The target is precorrin methylase from a Paracoccaceae bacterium.

Target sequence: MEYNKMNVLGLGFRASATLDSFKTGVSGTKFLDKIDFIAVPHDKIKNPMLIRFASFRGLDLMPISEESMSLQTTDTISQYSKLYKSVGSVAEAVALAGAGKNSILIVKRVISEDRLVSAAVAGASLRNQRDQP

Starting nanobody, numbered sequentially along the chain: EVQLAESGGGLVEPGGSLRLSCAASGRTGGIFAFGWGRQAPGKQRELVATIYNRRFTEYVDSVKGRFTISRDNAKNTVYLQMNSLKPEDTAVYYCNAQYLPSETEVADSWGQGTQVTVSS

Predicted complex (target, then binder):
Amino acid sequence: MEYNKMNVLGLGFRASATLDSFKTGVSGTKFLDKIDFIAVPHDKIKNPMLIRFASFRGLDLMPISEESMSLQTTDTISQYSKLYKSVGSVAEAVALAGAGKNSILIVKRVISEDRLVSAAVAGASLRNQRDQP
Amino acid sequence: EVQLAESGGGLVEPGGSLRLSCAASGRTGGIFAFGWGRQAPGKQRELVATIYNRRFTEYVDSVKGRFTISRDNAKNTVYLQMNSLKPEDTAVYYCNAQYLPSETEVADSWGQGTQVTVSS
Repeated sequence: MEYNKMNVLGLGFRASATLDSFKTGVSGTKFLDKIDFIAVPHDKIKNPMLIRFASFRGLDLMPISEESMSLQTTDTISQYSKLYKSVGSVAEAVALAGAGKNSILIVKRVISEDRLVSAAVAGASLRNQRDQP
Repeated sequence: EVQLAESGGGLVEPGGSLRLSCAASGRTGGIFAFGWGRQAPGKQRELVATIYNRRFTEYVDSVKGRFTISRDNAKNTVYLQMNSLKPEDTAVYYCNAQYLPSETEVADSWGQGTQVTVSS
């Protein structure tokens, strides 16, 4: 699958998030197209509820390192991290990093009903098209 | 519980290739990641390759571009293709499975190991 057609669900979450936390956070995006990966911070990959949610959706987890985020869009990722020090800013940052360089947010951060999970969706930007200037 | 059985180790010259296989059995439905670790003489075991749910992979820098992890979900089997082998790759290689034994726990299982020797 080409980068231009990849959609990445980014998640920020508290350690206490439940399966329902993830379900409601993601359903709140109202995103109907196919998701290819679930992106999360690398240090949060071993959360049992996250893992159960990924399995329920049939989606691969994509751990995002600080280095990977820096390599893709240093100023943009750093700006998002500084602006969004909460769980929600993590969701947008990992979605953009996972979707690749020059990706765009398709769905801005939404928060689960219990406020334990934030979700965002990123995908290929117009810049990745062959008709760039 | 998850049981892991490795195969494919052996003796190979520098620059050579080996393919390791690992079959998982037992309570495999909760497995969310497979991996390969290695333990060289006098060193601690290190996880060198991981493959998540379907296809996303991670590698330590020392093996990137030379090793490829893959899985066959129908067979609950994971593979490690090792190319351009170097003497420093000599180690016992262990299959790893990460899984959910319960709703709130994450656990690892390790196989018995298979020896890979890269001799000059």

Every structure and binding effect described here is a prediction model's estimate, presumably reasonable but never measured.

## Round 1: Pro101Glu

Pro101, in the binder's CDR3 loop, has no lasting contact with the target. With glutamate in its place, the design is a better predicted binder than the start, and the change is carried forward.

Glu101 makes no steady contact either. Binder Phe56 stops resting against target Asp60, and binder Glu103 loses its salt bridge to target Arg52. The contacts do not explain the gain, though removing a rigid proline may let the loop settle differently.

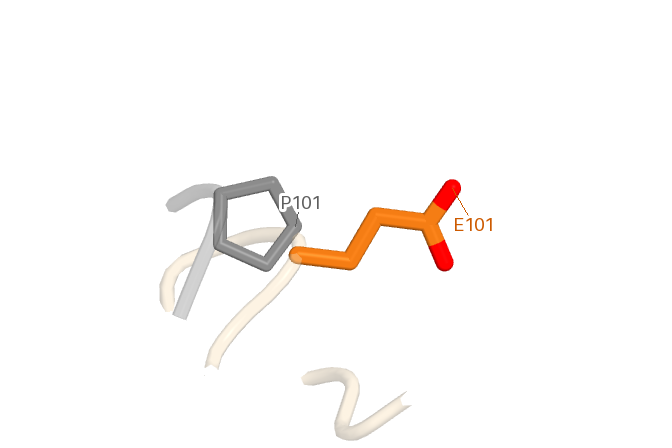
Pro101Glu has its old side chain in gray and its new one in orange, with no target residue (blue in other close-ups) near enough to draw. These views use one predicted model apiece and draw its polar contacts as dashes; the text follows the consensus of the predictions, so the two can differ.

## Round 2: Val106Asp

Val106 in CDR3 lies against target Lys46 and Pro48. Changing it to aspartate is predicted to weaken binding greatly relative to the best design so far, so valine stays.

The variant cannot be placed on the target with confidence. An acid beside a lysine may look attractive, but this spot probably calls for nonpolar contact with the proline ring and the lysine's hydrocarbon stem.

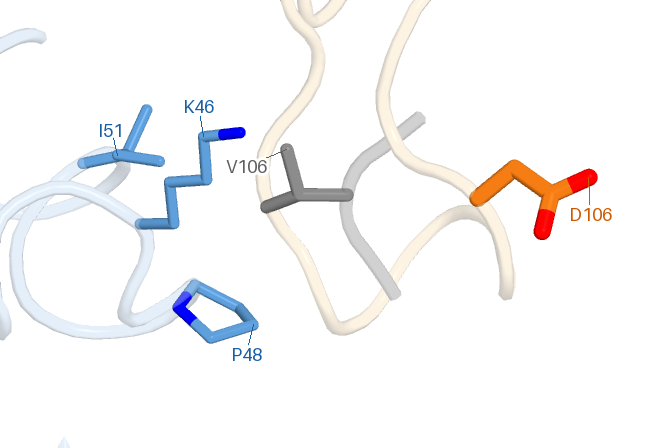
Val106Asp is laid onto the earlier design's pose, beside target Lys46, Pro48 and Ile51.

## Round 3: Glu103Trp

Tryptophan replaces CDR3's Glu103, which only grazes target Pro48, Met49 and Arg52. The variant comes out behind in the prediction and is dropped.

Trp103 lies against target Met49 and Arg52, and both it and binder Ser102 form backbone hydrogen bonds to that arginine. These additions do not explain the loss, and they show that a fuller interface need not be a better one.

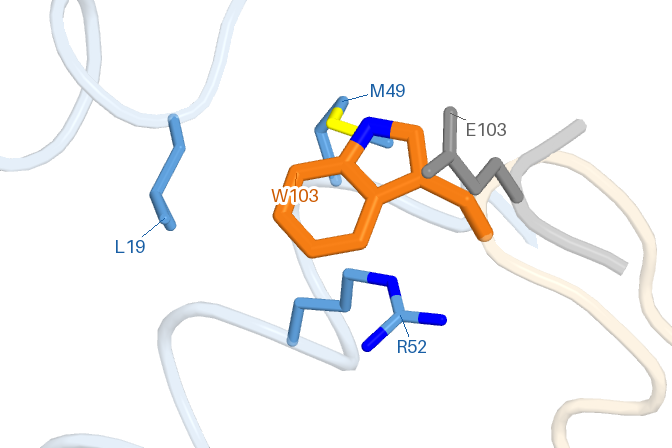
Glu103Trp is shown with target Leu19, Met49 and Arg52.

## Round 4: Tyr52Phe

The binder's Tyr52, in CDR2, rests on target Pro63, and phenylalanine removes only its hydroxyl. The predicted effect is strongly negative, and tyrosine is retained.

Phe52 still meets Pro63 and also reaches target Ile45, so lost packing is not an evident cause. The hydroxyl may suit a partly exposed site or support the loop's shape, although it shows no hydrogen bond to the target.

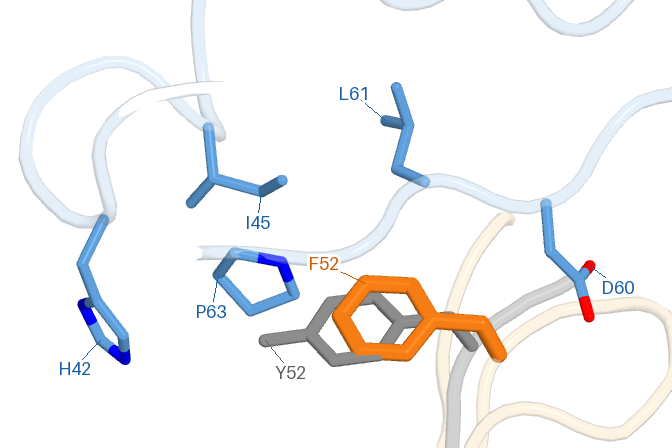
Tyr52Phe appears among target His42, Ile45, Asp60, Leu61 and Pro63.

## Round 5: Asn53Tyr + Arg55Lys

In CDR2, Asn53 and Arg55 both make backbone hydrogen bonds to target Asp60. Arg55 also leans on target Phe37 and forms a salt bridge with target Asp36. Changing both gives a poorer predicted binder, which is set aside.

Tyr53 reaches target Ala54, Ser55 and Asp60 and hydrogen-bonds to the Ser55 backbone. Both new residues keep their backbone bonds, but Lys55 holds neither Asp36 nor Phe37. Lysine may be a poor substitute for arginine's long, flat-ended side chain, though either change could be responsible.

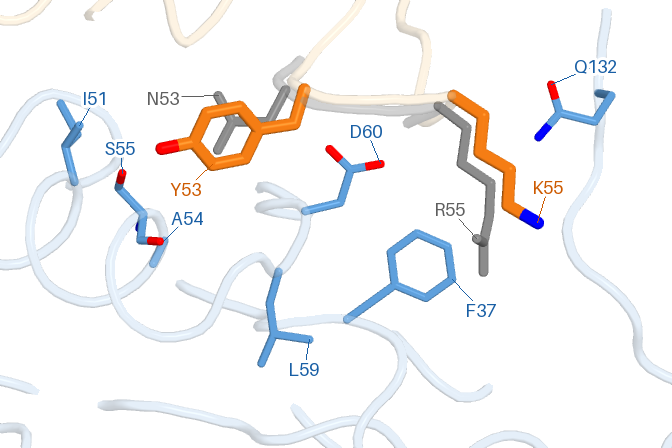
Asn53Tyr + Arg55Lys is shown with target residues including Phe37, Ala54, Ser55 and Asp60.

## Round 6: Arg55Trp + Glu103Tyr

Aromatic residues replace binder Arg55, which engages target Asp36, Phe37 and Asp60, and binder Glu103, which brushes the target helix around Arg52. This pair falls far behind in the prediction and is discarded.

The binder shifts position. Trp55 sits against target Phe37 and Met62, while Tyr103 makes only glancing contacts. The salt bridge to Asp36 is gone, as are the backbone bonds from binder Asn53 and Arg54 to Asp60. The added bulk may push CDR2 out of alignment.

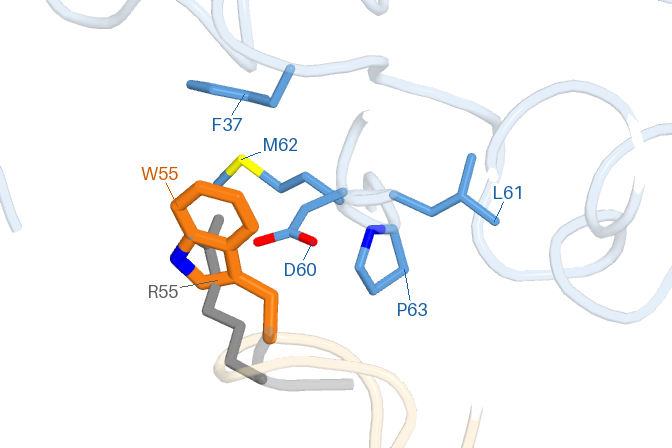
Arg55Trp is shown near target Phe37, Asp60 and Met62, with the old binder laid onto the new pose.

## Round 7: Phe56Leu + Asp108Leu

Binder Phe56, in CDR2, covers target Phe37, Met62 and Pro63 and makes a backbone hydrogen bond to target Asp60. Asp108 in CDR3 just skims target Lys46. Leucine at both positions is predicted to weaken binding sharply, and neither is kept.

No reliable binding arrangement emerges. Leucine probably cannot cover the hydrophobic patch as a flat ring does, but removing a negative charge near Lys46 may also matter.

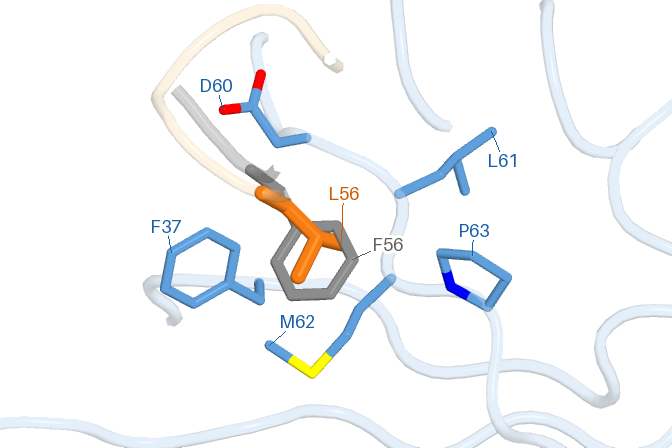
Phe56Leu is drawn with target Phe37 and Asp60 through Pro63.

## Round 8: Tyr52Lys

Lysine now replaces the binder's Tyr52, whose ring meets target Pro63. The result is a much poorer predicted binder, leaving the best design so far unchanged.

The prediction is unsure where this variant sits. A flexible, charged chain likely makes a poor partner for proline. Since phenylalanine also loses, the position seems to need both the ring and the hydroxyl.

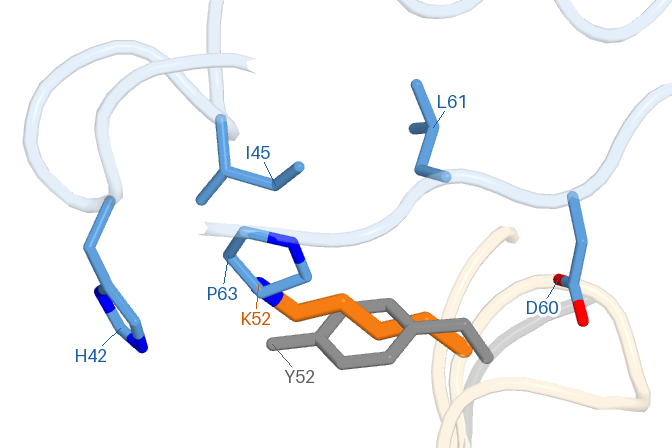
Tyr52Lys is overlaid on the earlier design's pose, near target His42, Ile45 and Pro63.

## Round 9: Leu100Phe

Leu100 in CDR3 nestles against Pro48 and Ile51 of a target helix. Enlarging it to phenylalanine has a large negative predicted effect, so leucine remains.

There is no dependable pose from which to read new contacts. Both side chains are hydrophobic, which suggests a problem of shape: a rigid ring may not fit where branched leucine does.

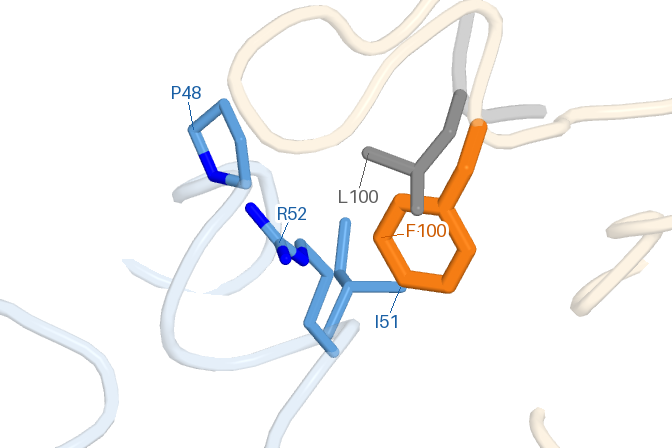
Leu100Phe is placed on the earlier design's pose, with target Pro48, Ile51 and Arg52.

## Round 10: Tyr52Glu + Thr104Asn

This round changes binder Tyr52, the partner of target Pro63, together with CDR3's Thr104, which lightly touches target Pro48. The variant comes out far behind in the prediction and is not pursued.

Its position on the target is uncertain. Losing the tyrosine is the likelier cause, given the single changes already tried there, but Thr104Asn is not tested alone.

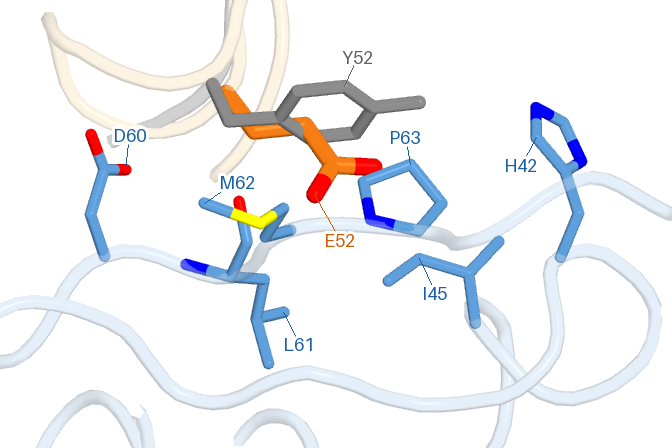
Tyr52Glu is superimposed on the earlier design's pose, near target Ile45, Asp60 and Pro63.

## Round 11: Phe56Gly

Glycine removes the ring that binder Phe56 lays across target Phe37, Met62 and Pro63. Binding is predicted to weaken greatly, and phenylalanine stays.

Gly56 only brushes target Leu61 and Pro63. Other binder residues find new contacts, such as Tyr52 with target Ile45, but binder Asn53 and Arg55 lose their backbone bonds to target Asp60. The ring appears both to cover the patch and to hold the neighboring backbone in place.

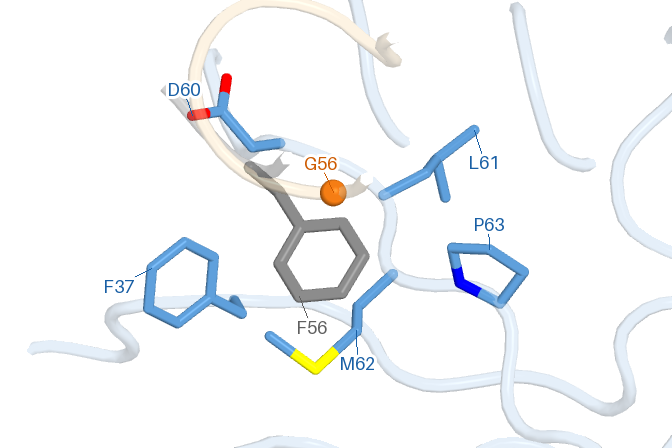
Phe56Gly is shown against target Phe37 and Asp60 through Pro63.

## Round 12: Val106Glu

Glutamate, which reaches farther than aspartate, replaces binder Val106 next to target Lys46 and Pro48. It makes a far poorer predicted binder and is dropped.

As with aspartate, no trustworthy pose results. The extra length does not rescue the acid, supporting the idea that this site prefers a nonpolar side chain.

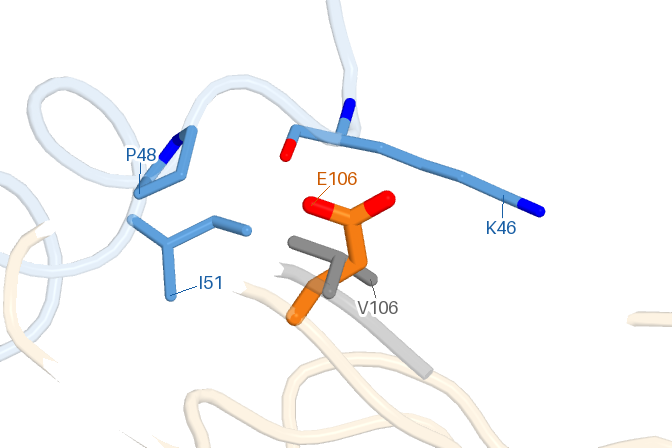
Val106Glu appears with target Lys46, Pro48 and Ile51.

## Round 13: Thr28Pro

Thr28, in the binder's CDR1, makes no consistent contact with the target. With proline there, the predicted effect is negative, so threonine is kept.

Pro28 does not engage the target either, and the contacts offer no explanation. Proline restricts the backbone and removes an amide hydrogen, which might disturb the loop.

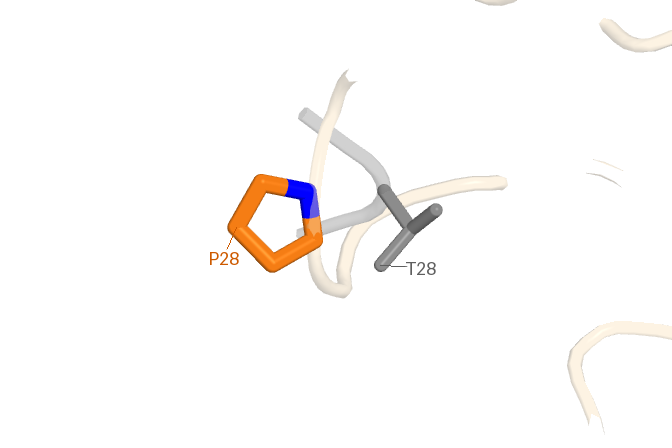
Thr28Pro is shown with no target residue close enough to draw.

## Round 14: Phe34Met + Gln98Leu

Phe34 in CDR1 has no steady target contact, and Gln98 in CDR3 only just reaches target Lys46. Together, methionine and leucine are predicted to strengthen binding, and both join Pro101Glu in the best design so far.

Leu98 packs against Lys46, probably along its hydrocarbon stem, while Met34 stays off the target. CDR2 also rearranges: binder residues 53 to 55 give up their backbone bonds to target Asp60, and binder Arg54 forms a salt bridge with it. Binder Asn53 bonds to the backbone of target Leu61, and binder Tyr52 meets target Ile45. The new packing and charge pairing plausibly help, but neither change can be credited alone.

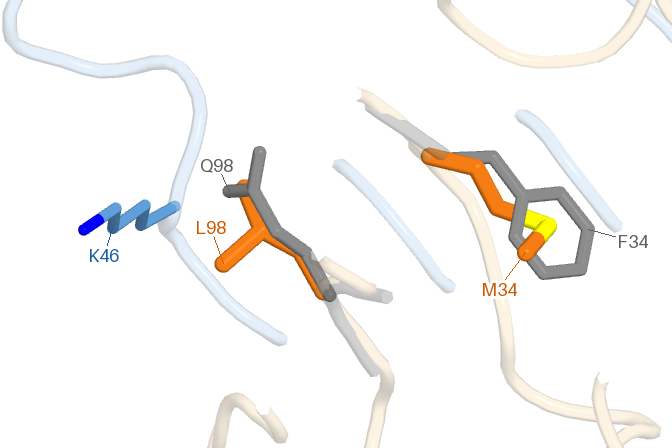
Phe34Met + Gln98Leu is drawn with target Lys46.

## Round 15: Phe56Tyr + Ser102Thr

Binder Phe56 now rests on target Met62 and Pro63, while CDR3's Ser102 has no regular target partner. Adding a hydroxyl to the first and a methyl to the second leaves the design behind in the prediction, and the pair is set aside.

Tyr56 adds contacts with target Phe37 and Asp60, and Thr102 makes no steady contact. CDR2 regains backbone bonds to Asp60 but loses the Arg54 salt bridge and the bond from Asn53 to target Leu61. That trade may be unfavorable.

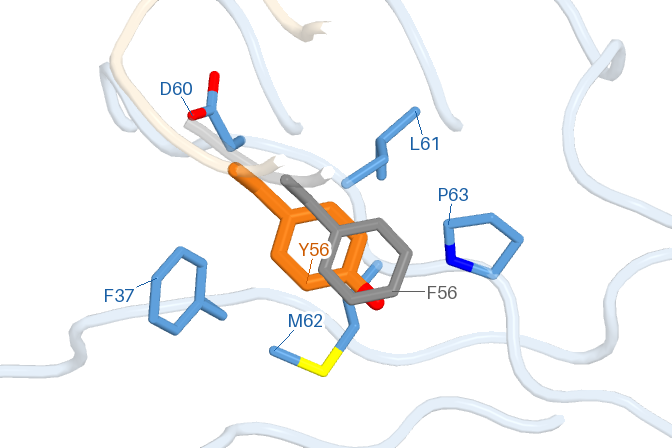
Phe56Tyr is shown with target Phe37 and Asp60 through Pro63.

## Round 16: Thr57Lys + Ser102Thr

Ser102Thr returns, this time with lysine replacing Thr57 in CDR2. Neither original residue holds a contact with the target. The combination comes out ahead in the prediction and becomes the best design so far.

The new residues also lack steady target contacts, so the interface does not explain the gain. Loop shape or overall charge might contribute. Because Ser102Thr has a different partner in each round, its own effect is unknown.

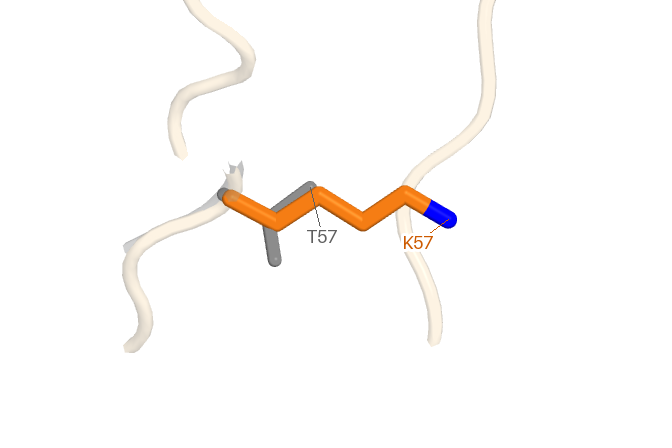
Thr57Lys is shown with no target residue near enough to include.

## Round 17: Glu58Gln + Val106Lys

Glu58 in CDR2 hydrogen-bonds to target His42, and binder Val106 sits against target Lys46 and Pro48. The predicted effect of changing both is strongly negative, and neither change is adopted.

The variant finds no convincing placement. Lys106 would put like charge beside Lys46, and glutamine may be a weaker partner for His42. Every charged replacement for Val106 has lost, which fits a need for nonpolar packing, although this pair does not isolate the cause.

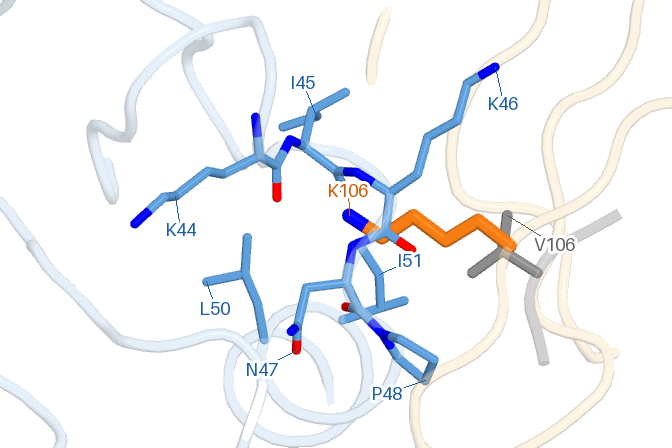
Val106Lys is laid onto the earlier design's pose, near target residues including Lys44, Lys46 and Pro48.

## Round 18: Phe32Tyr + Glu58Asp

Phe32 in CDR1, which contacts target Ile51, gains a hydroxyl, while binder Glu58, bonded to target His42, is shortened. This is a much poorer predicted binder, so both original residues stay.

Its pose is too uncertain to interpret. The hydroxyl may be unwelcome on a nonpolar surface, aspartate may fall short of the histidine, or both.

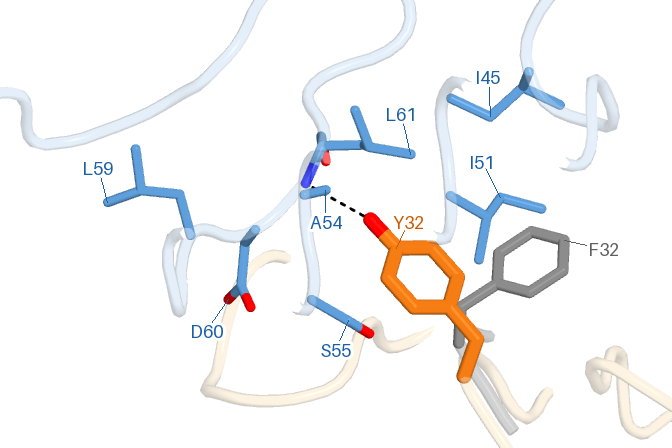
Phe32Tyr appears with target residues including Ile45, Ile51, Leu59 and Leu61.

## The final design

The best design overall comes from round 16 and carries Phe34Met + Thr57Lys + Gln98Leu + Pro101Glu + Ser102Thr. It is a far better predicted binder than the start, with a confidently modelled interface.

Final sequence: EVQLAESGGGLVEPGGSLRLSCAASGRTGGIFAMGWGRQAPGKQRELVATIYNRRFKEYVDSVKGRFTISRDNAKNTVYLQMNSLKPEDTAVYYCNALYLETETEVADSWGQGTQVTVSS

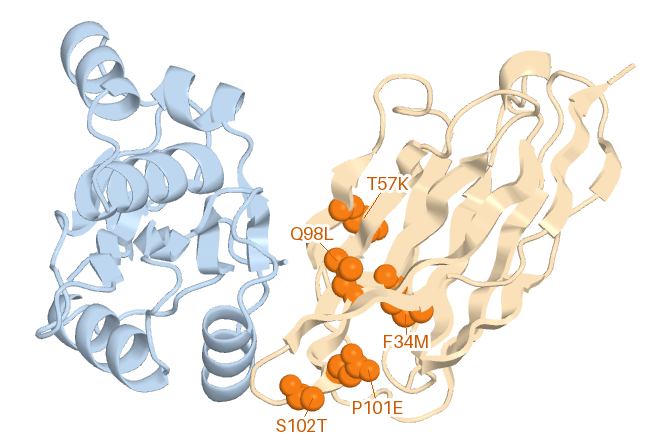
The final complex shows the target in pale blue and the binder in pale orange, with side chains that differ from the start as orange spheres.

## What this target wants

The predictions favor a CDR2 that follows the target from Asp60 to Pro63. They prefer tyrosine at binder position 52, against target Ile45 and Pro63, and phenylalanine at 56, against target Met62 and Pro63. Polar binder residues surround these rings. Asn53 bonds to the backbone of target Leu61, Arg54 and Arg55 pair with target Asp60, and Glu58 reaches target His42. Arg55 also lies on target Phe37.

Along the target's stretch from Lys46 to Ile51, the favored binder side chains are nonpolar: Phe32, Leu98, Leu100 and Val106. Binder Glu103 rests on target Arg52 nearby, and variants with an aromatic residue in its place fare worse.

The predictions argue against charge at binder position 106, a larger ring at 100, and replacing Tyr52 or Phe56, even with a close relative. They favor keeping the established contacts and varying the residues around them, since Leu98 is the only retained change that steadily touches the target.